Biochemist: Which surface of the target does the binder cover? The target is a GatB/YqeY domain-containing protein from Candidatus Nomurabacteria, possibly just one domain of it, and the starting design is a 66-residue minibinder.

Target: MLHEQVKNGVKEAMLAKDAGLLKARRNILAAFTNELVAQKRKPIESLSDEEALKVIERMVKKAKKAIEMFKQGGRADLVAEEEAEIKIFESYLSR

Starting binder: GDAELLAELERAMEQPPPKDIAEQDEMEALVKELVDRAYDTGNPELIRLAQEAWANFLSKMAPSNQ

A model of the two together, with the target as the first chain:
Amino acid sequence: MLHEQVKNGVKEAMLAKDAGLLKARRNILAAFTNELVAQKRKPIESLSDEEALKVIERMVKKAKKAIEMFKQGGRADLVAEEEAEIKIFESYLSR
Amino acid sequence: GDAELLAELERAMEQPPPKDIAEQDEMEALVKELVDRAYDTGNPELIRLAQEAWANFLSKMAPSNQ
Repeated sequence: MLHEQVKNGVKEAMLAKDAGLLKARRNILAAFTNELVAQKRKPIESLSDEEALKVIERMVKKAKKAIEMFKQGGRADLVAEEEAEIKIFESYLSR
Repeated sequence: GDAELLAELERAMEQPPPKDIAEQDEMEALVKELVDRAYDTGNPELIRLAQEAWANFLSKMAPSNQ
């Protein structure tokens, strides 16, 4: 299940001490929790693969909009950070 | 009347971040049990606190040296 893959990915990032990967995967888990609560479900439930993919797709769309704003603001540093995070989000969508 | 559950939820949120995966798994299991119990009460204040406790746990899943 995709939800469990993201949870396991957080553990892998902790062992690898990869702060960027840990942050990105934790952000996905937070978004999953928000979706469950918005649907009036327990925050501890697991999303179906279809539900999880939709959440991640929304995160990618939102991140792409942020990149455009950062480019217009001349913030190449923030663009680079957001692009790295999107790459992690998209790794879950190719499956 | 679920004063004990309220205290357990607050105590869980006061815990420091887990040092390793074993502590993270233990903390997750504890918070999940409390969330289940809170939802079973039907008490809106306990349910809201349970949502806060789960969000609090997720924020702690990062390494201690972020």

Structural biologist: A largely helical face and a neighbouring loop. On the target, K7, K11 and R26 bring positive charge, V10, M14, L15, L22, L29, T33 and V37 offer packing surface, and the loop carries K42, P43 and I44. The binder meets them with its second and third helices and its C-terminal tail. Every structure and binding outcome here comes from computation, not measurement.

Biochemist: Taking that binder as the current lead, what does D36N do?

Structural biologist: Predicted binding is essentially unchanged, and the lead stays. In the binder's second helix, D36 forms a salt bridge with target K42, whereas asparagine makes a hydrogen bond to it. A neutral polar partner seems sufficient for this lysine.

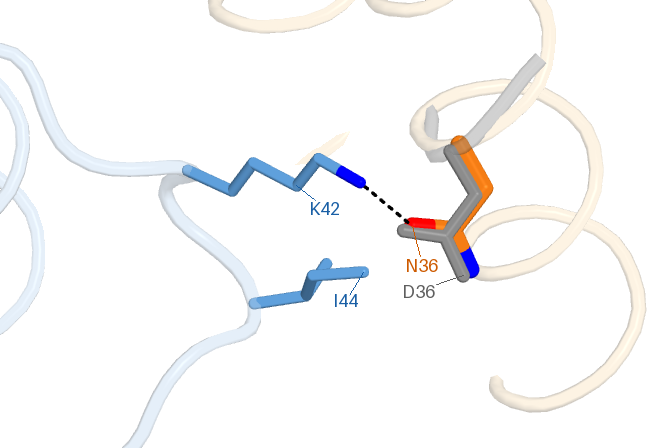
D36N beside target K42 and I44, with the old side chain gray, the new one orange and target residues blue. Only one of the repeated predictions is pictured each time, with dashes for its possible hydrogen bonds; the discussion ignores those that don't recur across predictions.

Biochemist: What about I21V/D25H?

Structural biologist: A large predicted loss, with no reliable placement of the binder. In the lead's second helix, I21 rests against target K11 and L15, and D25 pairs with the charge of K11. Valine is shorter and histidine has no negative charge, so either could weaken this patch.

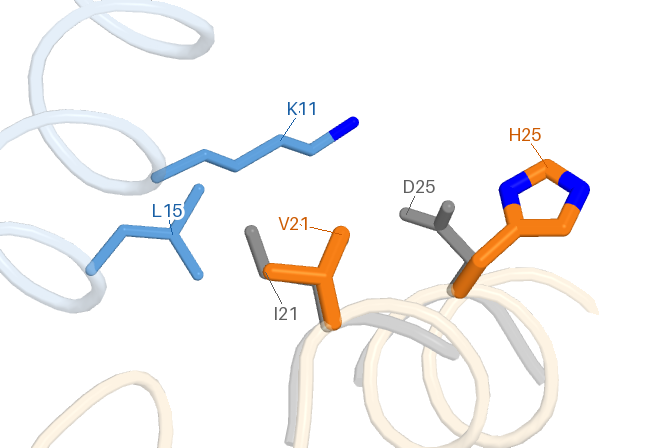
I21V/D25H with target K11 and L15.

Biochemist: And E28Y/M61F?

Structural biologist: The predicted loss is large, and the docking becomes uncertain. Binder E28, in the second helix, normally forms a salt bridge with target K7, while M61 in the tail lies against target V10 and L29. Tyrosine gives up the charge, and a rigid ring may fit less easily than flexible methionine. Their effects can't be separated.

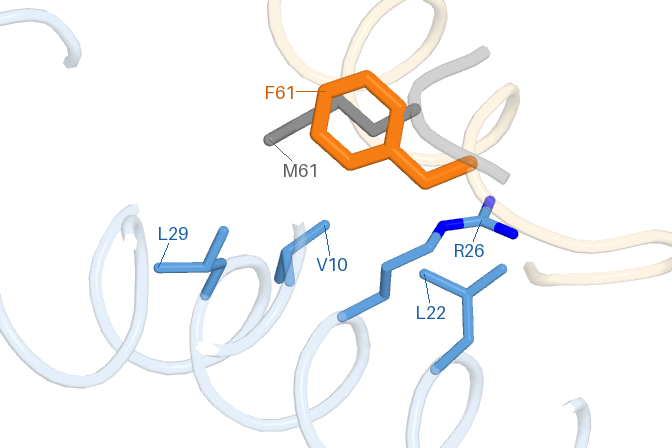
M61F among target V10, L22, R26 and L29.

Biochemist: How does P63Y fare?

Structural biologist: It brings a predicted gain and becomes the current lead. The tail's proline touches target L22, yet the tyrosine makes no lasting contact with the target, so contacts don't explain the result. Removing proline's backbone constraint might let the tail settle differently.

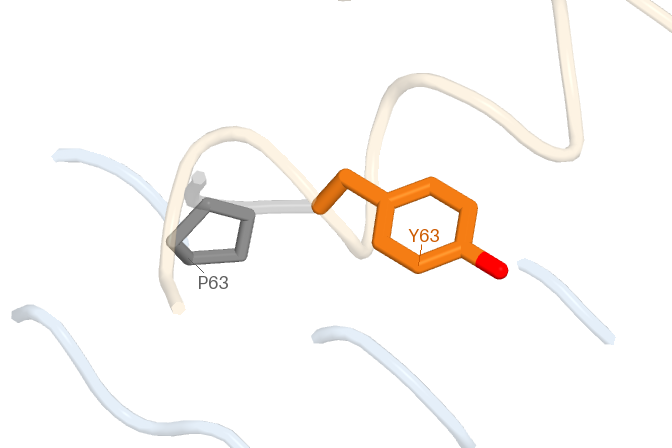
P63Y, with the old binder laid onto the new pose and no target residue near enough to draw.

Biochemist: What happens with E28A/V35M?

Structural biologist: That variant suffers a large predicted loss and has no dependable pose. Alanine cannot keep binder E28's salt bridge to target K7. Further along the second helix, V35 nestles against target P43 and I44, where a longer methionine might crowd the loop.

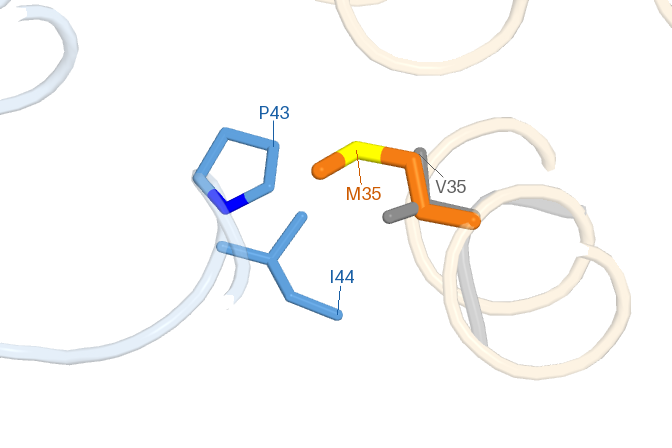
V35M near target P43 and I44, with the variant laid onto the earlier design's pose.

Biochemist: And Q24Y/W54L?

Structural biologist: A predicted loss. In the binder's third helix, W54 contacts target T33, P43 and I44, hydrogen-bonding to T33 and the P43 backbone. Leucine still touches T33 and P43, but loses I44 and the hydrogen bonds. In the second helix, Y24 adds target K11 to the M14 contact that glutamine has. Elsewhere, binder D36 reaches target I44 and binder D40 pairs with target K42, while the E28 bridge to target K7 disappears. The new contacts apparently don't compensate.

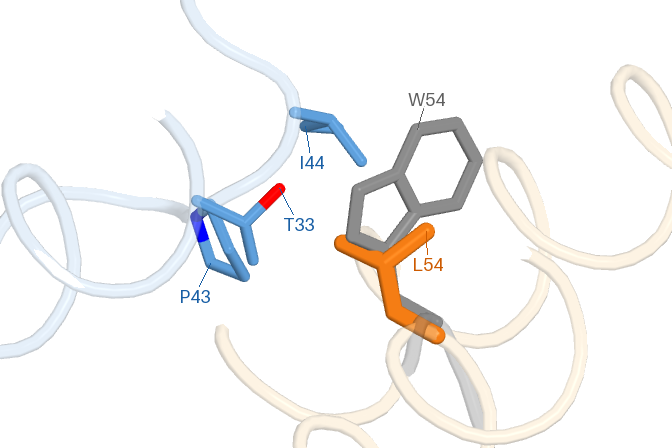
W54L with target T33, P43 and I44.

Biochemist: What comes of Y39Q/S64N?

Structural biologist: A large loss is predicted, without a trustworthy arrangement of the complex. The lead's Y39, in the second helix, lies against target K42 and P43, while S64 in the tail only grazes target M14. Losing a broad aromatic face is the likelier cause, though neither edit appears alone.

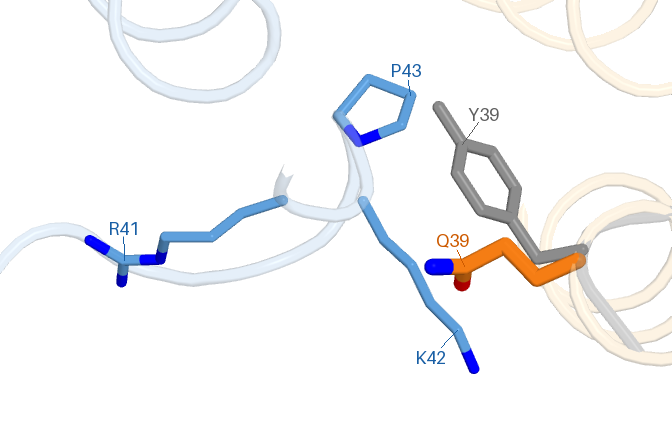
Y39Q near target R41, K42 and P43, with the variant laid onto the earlier design's pose.

Biochemist: How about L58R/S64Q?

Structural biologist: This is a large predicted loss, and the binder's position is unresolved. Its third-helix L58 normally meets target L29. Arginine would put a charge on that hydrophobic spot, near the target's own R25 and R26. The tail edit, at a position that only brushes target M14, may also contribute.

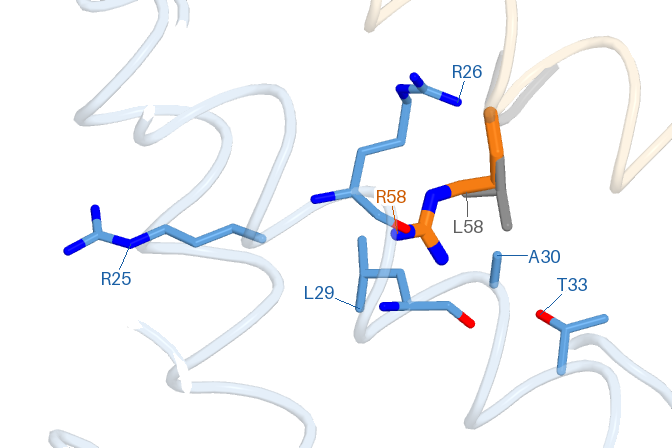
L58R near target R25, R26, L29, A30 and T33, with the variant laid onto the earlier design's pose.

Biochemist: And E28Y/N65W?

Structural biologist: Again the predicted loss is large, with no convincing pose. Binder E28's pairing with target K7 is sacrificed, and bulky tryptophan replaces the tail's N65, which sits against target M14 and L22. The recurring losses cast suspicion on removing E28, but another edit accompanies it each time.

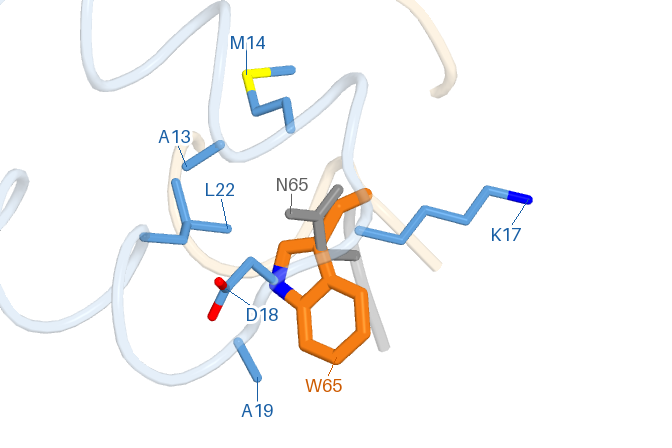
N65W with target M14, K17, L22 and neighbouring residues.

Biochemist: What does E45R/A62K give?

Structural biologist: A predicted gain, so both edits join the current lead. Position 45, in the binder's third helix, stays off the target. In the tail, A62 by now rests on target R26, whereas lysine only skims target M14, L22 and R26. However, the backbones of binder S59 and M61 pick up hydrogen bonds to R26, and binder I21 reaches M14. The benefit may come from a better-seated binder, with neither edit clearly responsible.

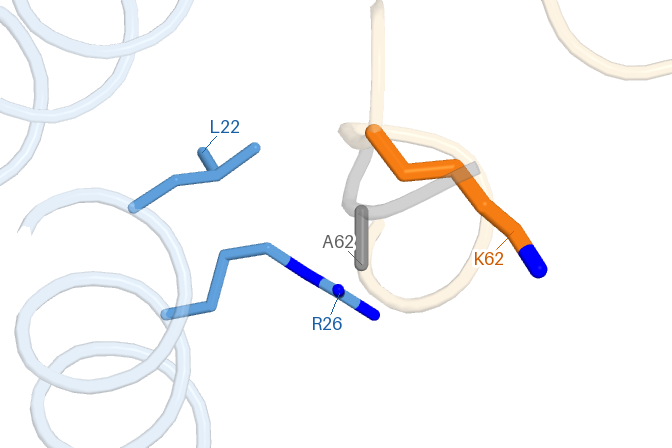
A62K beside target L22 and R26.

Biochemist: What about D36S/M61G?

Structural biologist: It shows a large predicted loss and can't be docked with confidence. Serine gives up binder D36's salt bridge to target K42, though asparagine does so harmlessly. Glycine removes the M61 side chain from target V10 and L29, and may loosen the backbone that bonds to target R26. That makes M61G the stronger suspect.

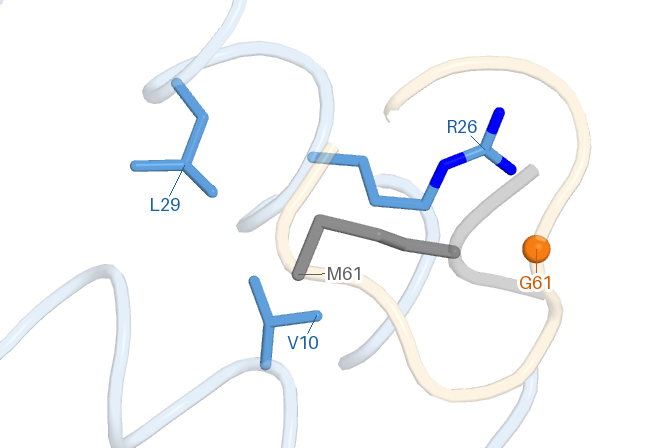
M61G near target V10, R26 and L29, with the variant laid onto the earlier design's pose.

Biochemist: And M61A/K62S?

Structural biologist: The result is a large predicted loss. Alanine merely grazes target V10, M14 and R26, without methionine's hold on V10 and L29. Binder S62 gains a hydrogen bond to R26, but binder S59 loses its own, and binder I21 leaves M14. A new polar contact seems a poor exchange for hydrophobic packing.

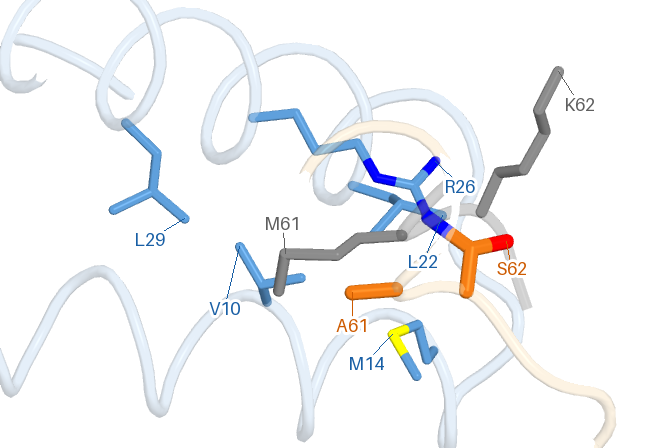
M61A/K62S with target V10, M14, L22, R26 and L29.

Biochemist: How does E28D/D36E turn out?

Structural biologist: As a large predicted loss, with the binding mode left uncertain. Both binder positions keep their negative charge, but the side chain facing target K7 shortens and the one facing target K42 lengthens. Reach and geometry presumably matter at one or both sites.

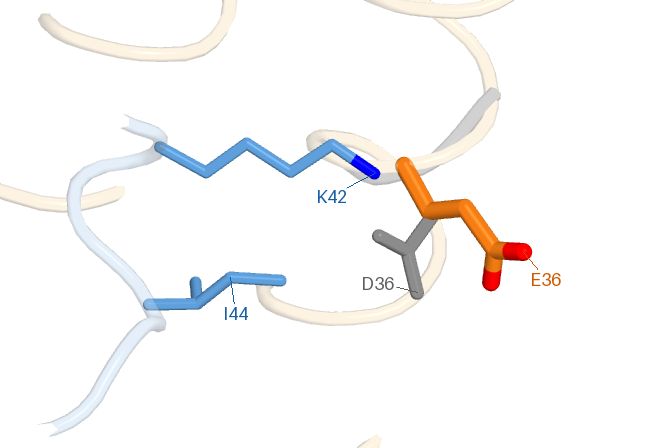
D36E near target K42 and I44, with the variant laid onto the earlier design's pose.

Biochemist: What about N56D/Y63F?

Structural biologist: That yields a predicted gain and takes over as the current lead. Binder Y63 has by now settled against target M14, and phenylalanine covers both M14 and L15. Dropping the hydroxyl plausibly suits that nonpolar patch, although binder M61 loses its backbone bond to target R26. Position 56, in the third helix, doesn't engage the target, but an indirect contribution remains possible.

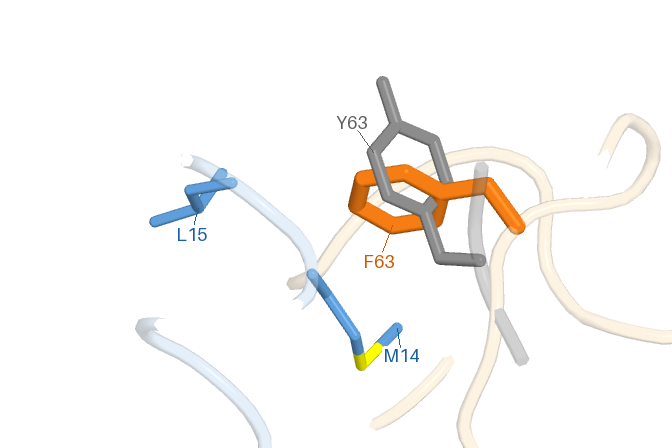
Y63F against target M14 and L15.

Biochemist: And E14A/D36N?

Structural biologist: There is a predicted gain, and this variant is now the current lead. Binder position 14, in the first helix, is away from the interface. N36 again trades the salt bridge with target K42 for a hydrogen bond, and binder Q51 newly touches target P43. Since D36N alone makes no real difference in the starting design, the gain may reflect E14A or the altered background. The contacts don't settle it.

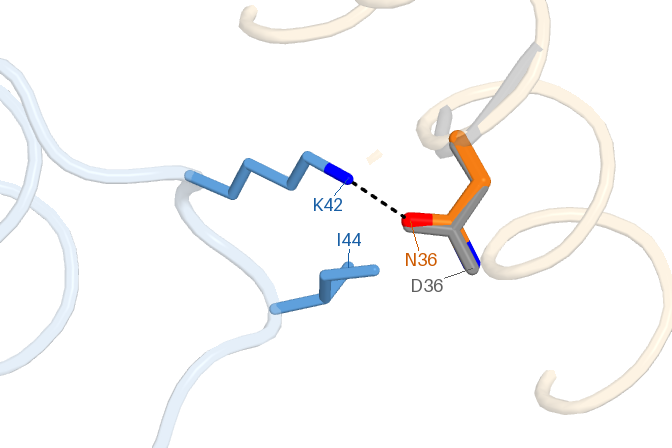
D36N with target K42 and I44.

Biochemist: What does L6E/E26R do?

Structural biologist: Predicted binding holds about level, and the lead is retained. These positions, in the binder's first and second helices, have no persistent target contact before or after, which may be why the changes in charge pass quietly.

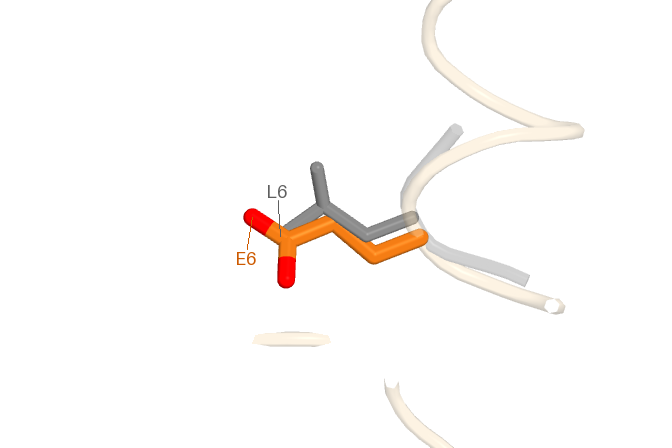
L6E, with no target residue close enough to draw.

Biochemist: How about Q66A?

Structural biologist: It produces a predicted loss. The binder's terminal glutamine hydrogen-bonds to the backbone of target M14, while alanine sits free. Binder M61 also loses contact with target R26, and binder F63 with target L15, suggesting that Q66 helps pin the tail down.

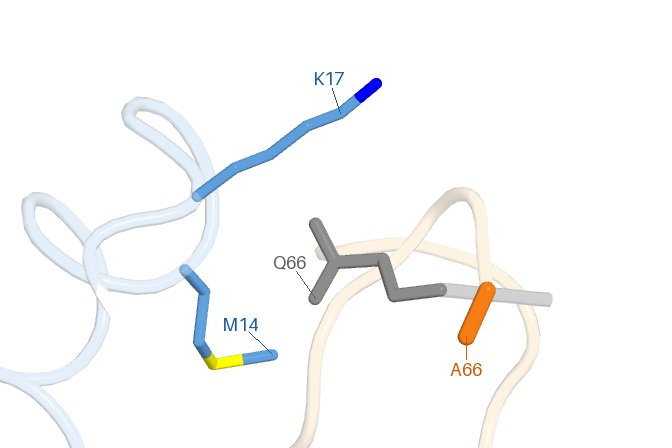
Q66A beside target M14 and K17.

Biochemist: And S59E/F63Y?

Structural biologist: The pair gives a large predicted loss. In the third helix, binder S59 bonds to target R26 through its backbone, but glutamate hardly reaches R26 despite the opposite charge. Y63 lifts away from target M14 and L15, binder M61 leaves target L29, and Q66 loses its hydrogen bond. The tail seems to come unseated. Earlier leads accommodate Y63, so S59E may be much of the cause.

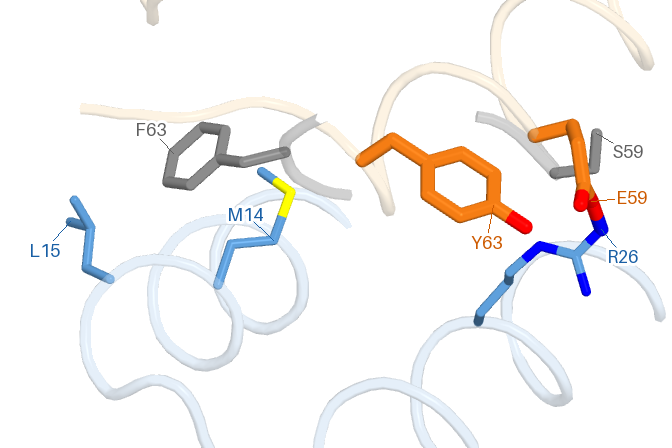
S59E/F63Y with target M14, L15 and R26.

Biochemist: What happens with D25N?

Structural biologist: A large predicted loss, from this edit alone. Binder D25's salt bridge with target K11 goes, and asparagine makes no stable contact in its place. Binder Q51 also parts from target P43, M61 from target R26, and Q66 from the target M14 backbone. The charge appears to steady the wider interface, unlike at position 36, where the same exchange is tolerated.

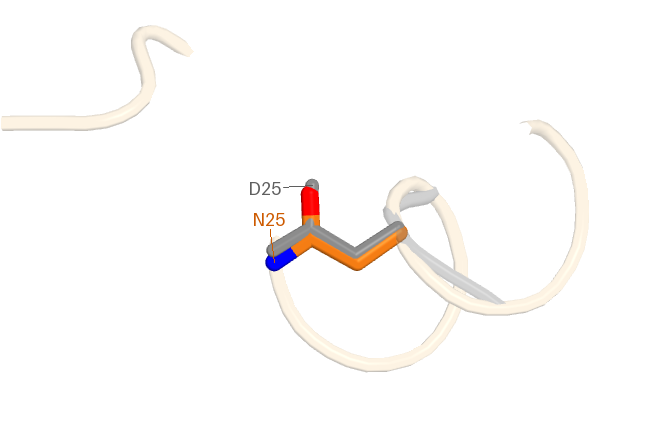
D25N, with the old binder laid onto the new pose and no target residue near enough to draw.

Biochemist: Which design comes out best overall?

Structural biologist: The current lead, carrying E14A/D36N/E45R/N56D/A62K/P63F relative to the start. It represents a large predicted gain, and its interface is modelled with confidence.

Final binder: GDAELLAELERAMAQPPPKDIAEQDEMEALVKELVNRAYDTGNPRLIRLAQEAWADFLSKMKFSNQ

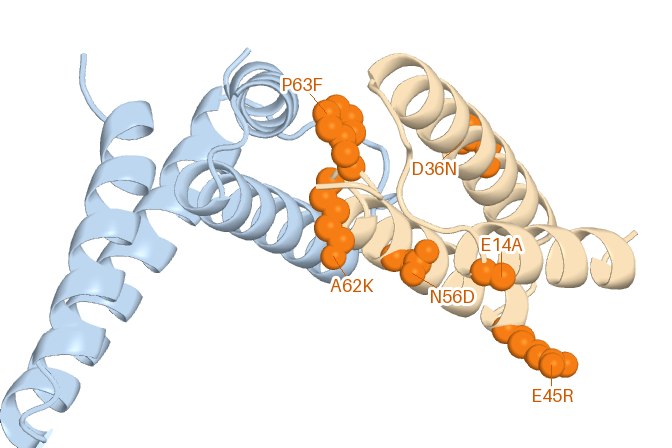
The whole final complex, with the target pale blue, the binder pale orange and side chains that differ from the start as orange spheres.

Biochemist: So what does this target want from a binder?

Structural biologist: The predictions favor acids placed precisely opposite its helical lysines: binder D25 for target K11 and, less certainly, binder E28 for target K7. Target K42 accepts either aspartate or asparagine at binder position 36.

They also favor substantial packing side chains. Binder V35, Y39 and W54 surround the target's K42 to I44 loop, with W54 supplying hydrogen bonds too. Binder L58 and M61 cover target L29, with M61 reaching V10, while binder I21 and F63 share target M14 and L15. Most of that evidence comes from paired edits, so individual contributions are uncertain. The tail does best without proline at 63, with binder S59's backbone meeting target R26 and binder Q66 bonding to the target M14 backbone.

The predictions argue against neutralizing binder D25 or trimming Q66. More tentatively, they discourage replacing E28, shrinking Y39, W54 or M61, exchanging M61 for a rigid ring, and putting a charge at binder position 58 or 59.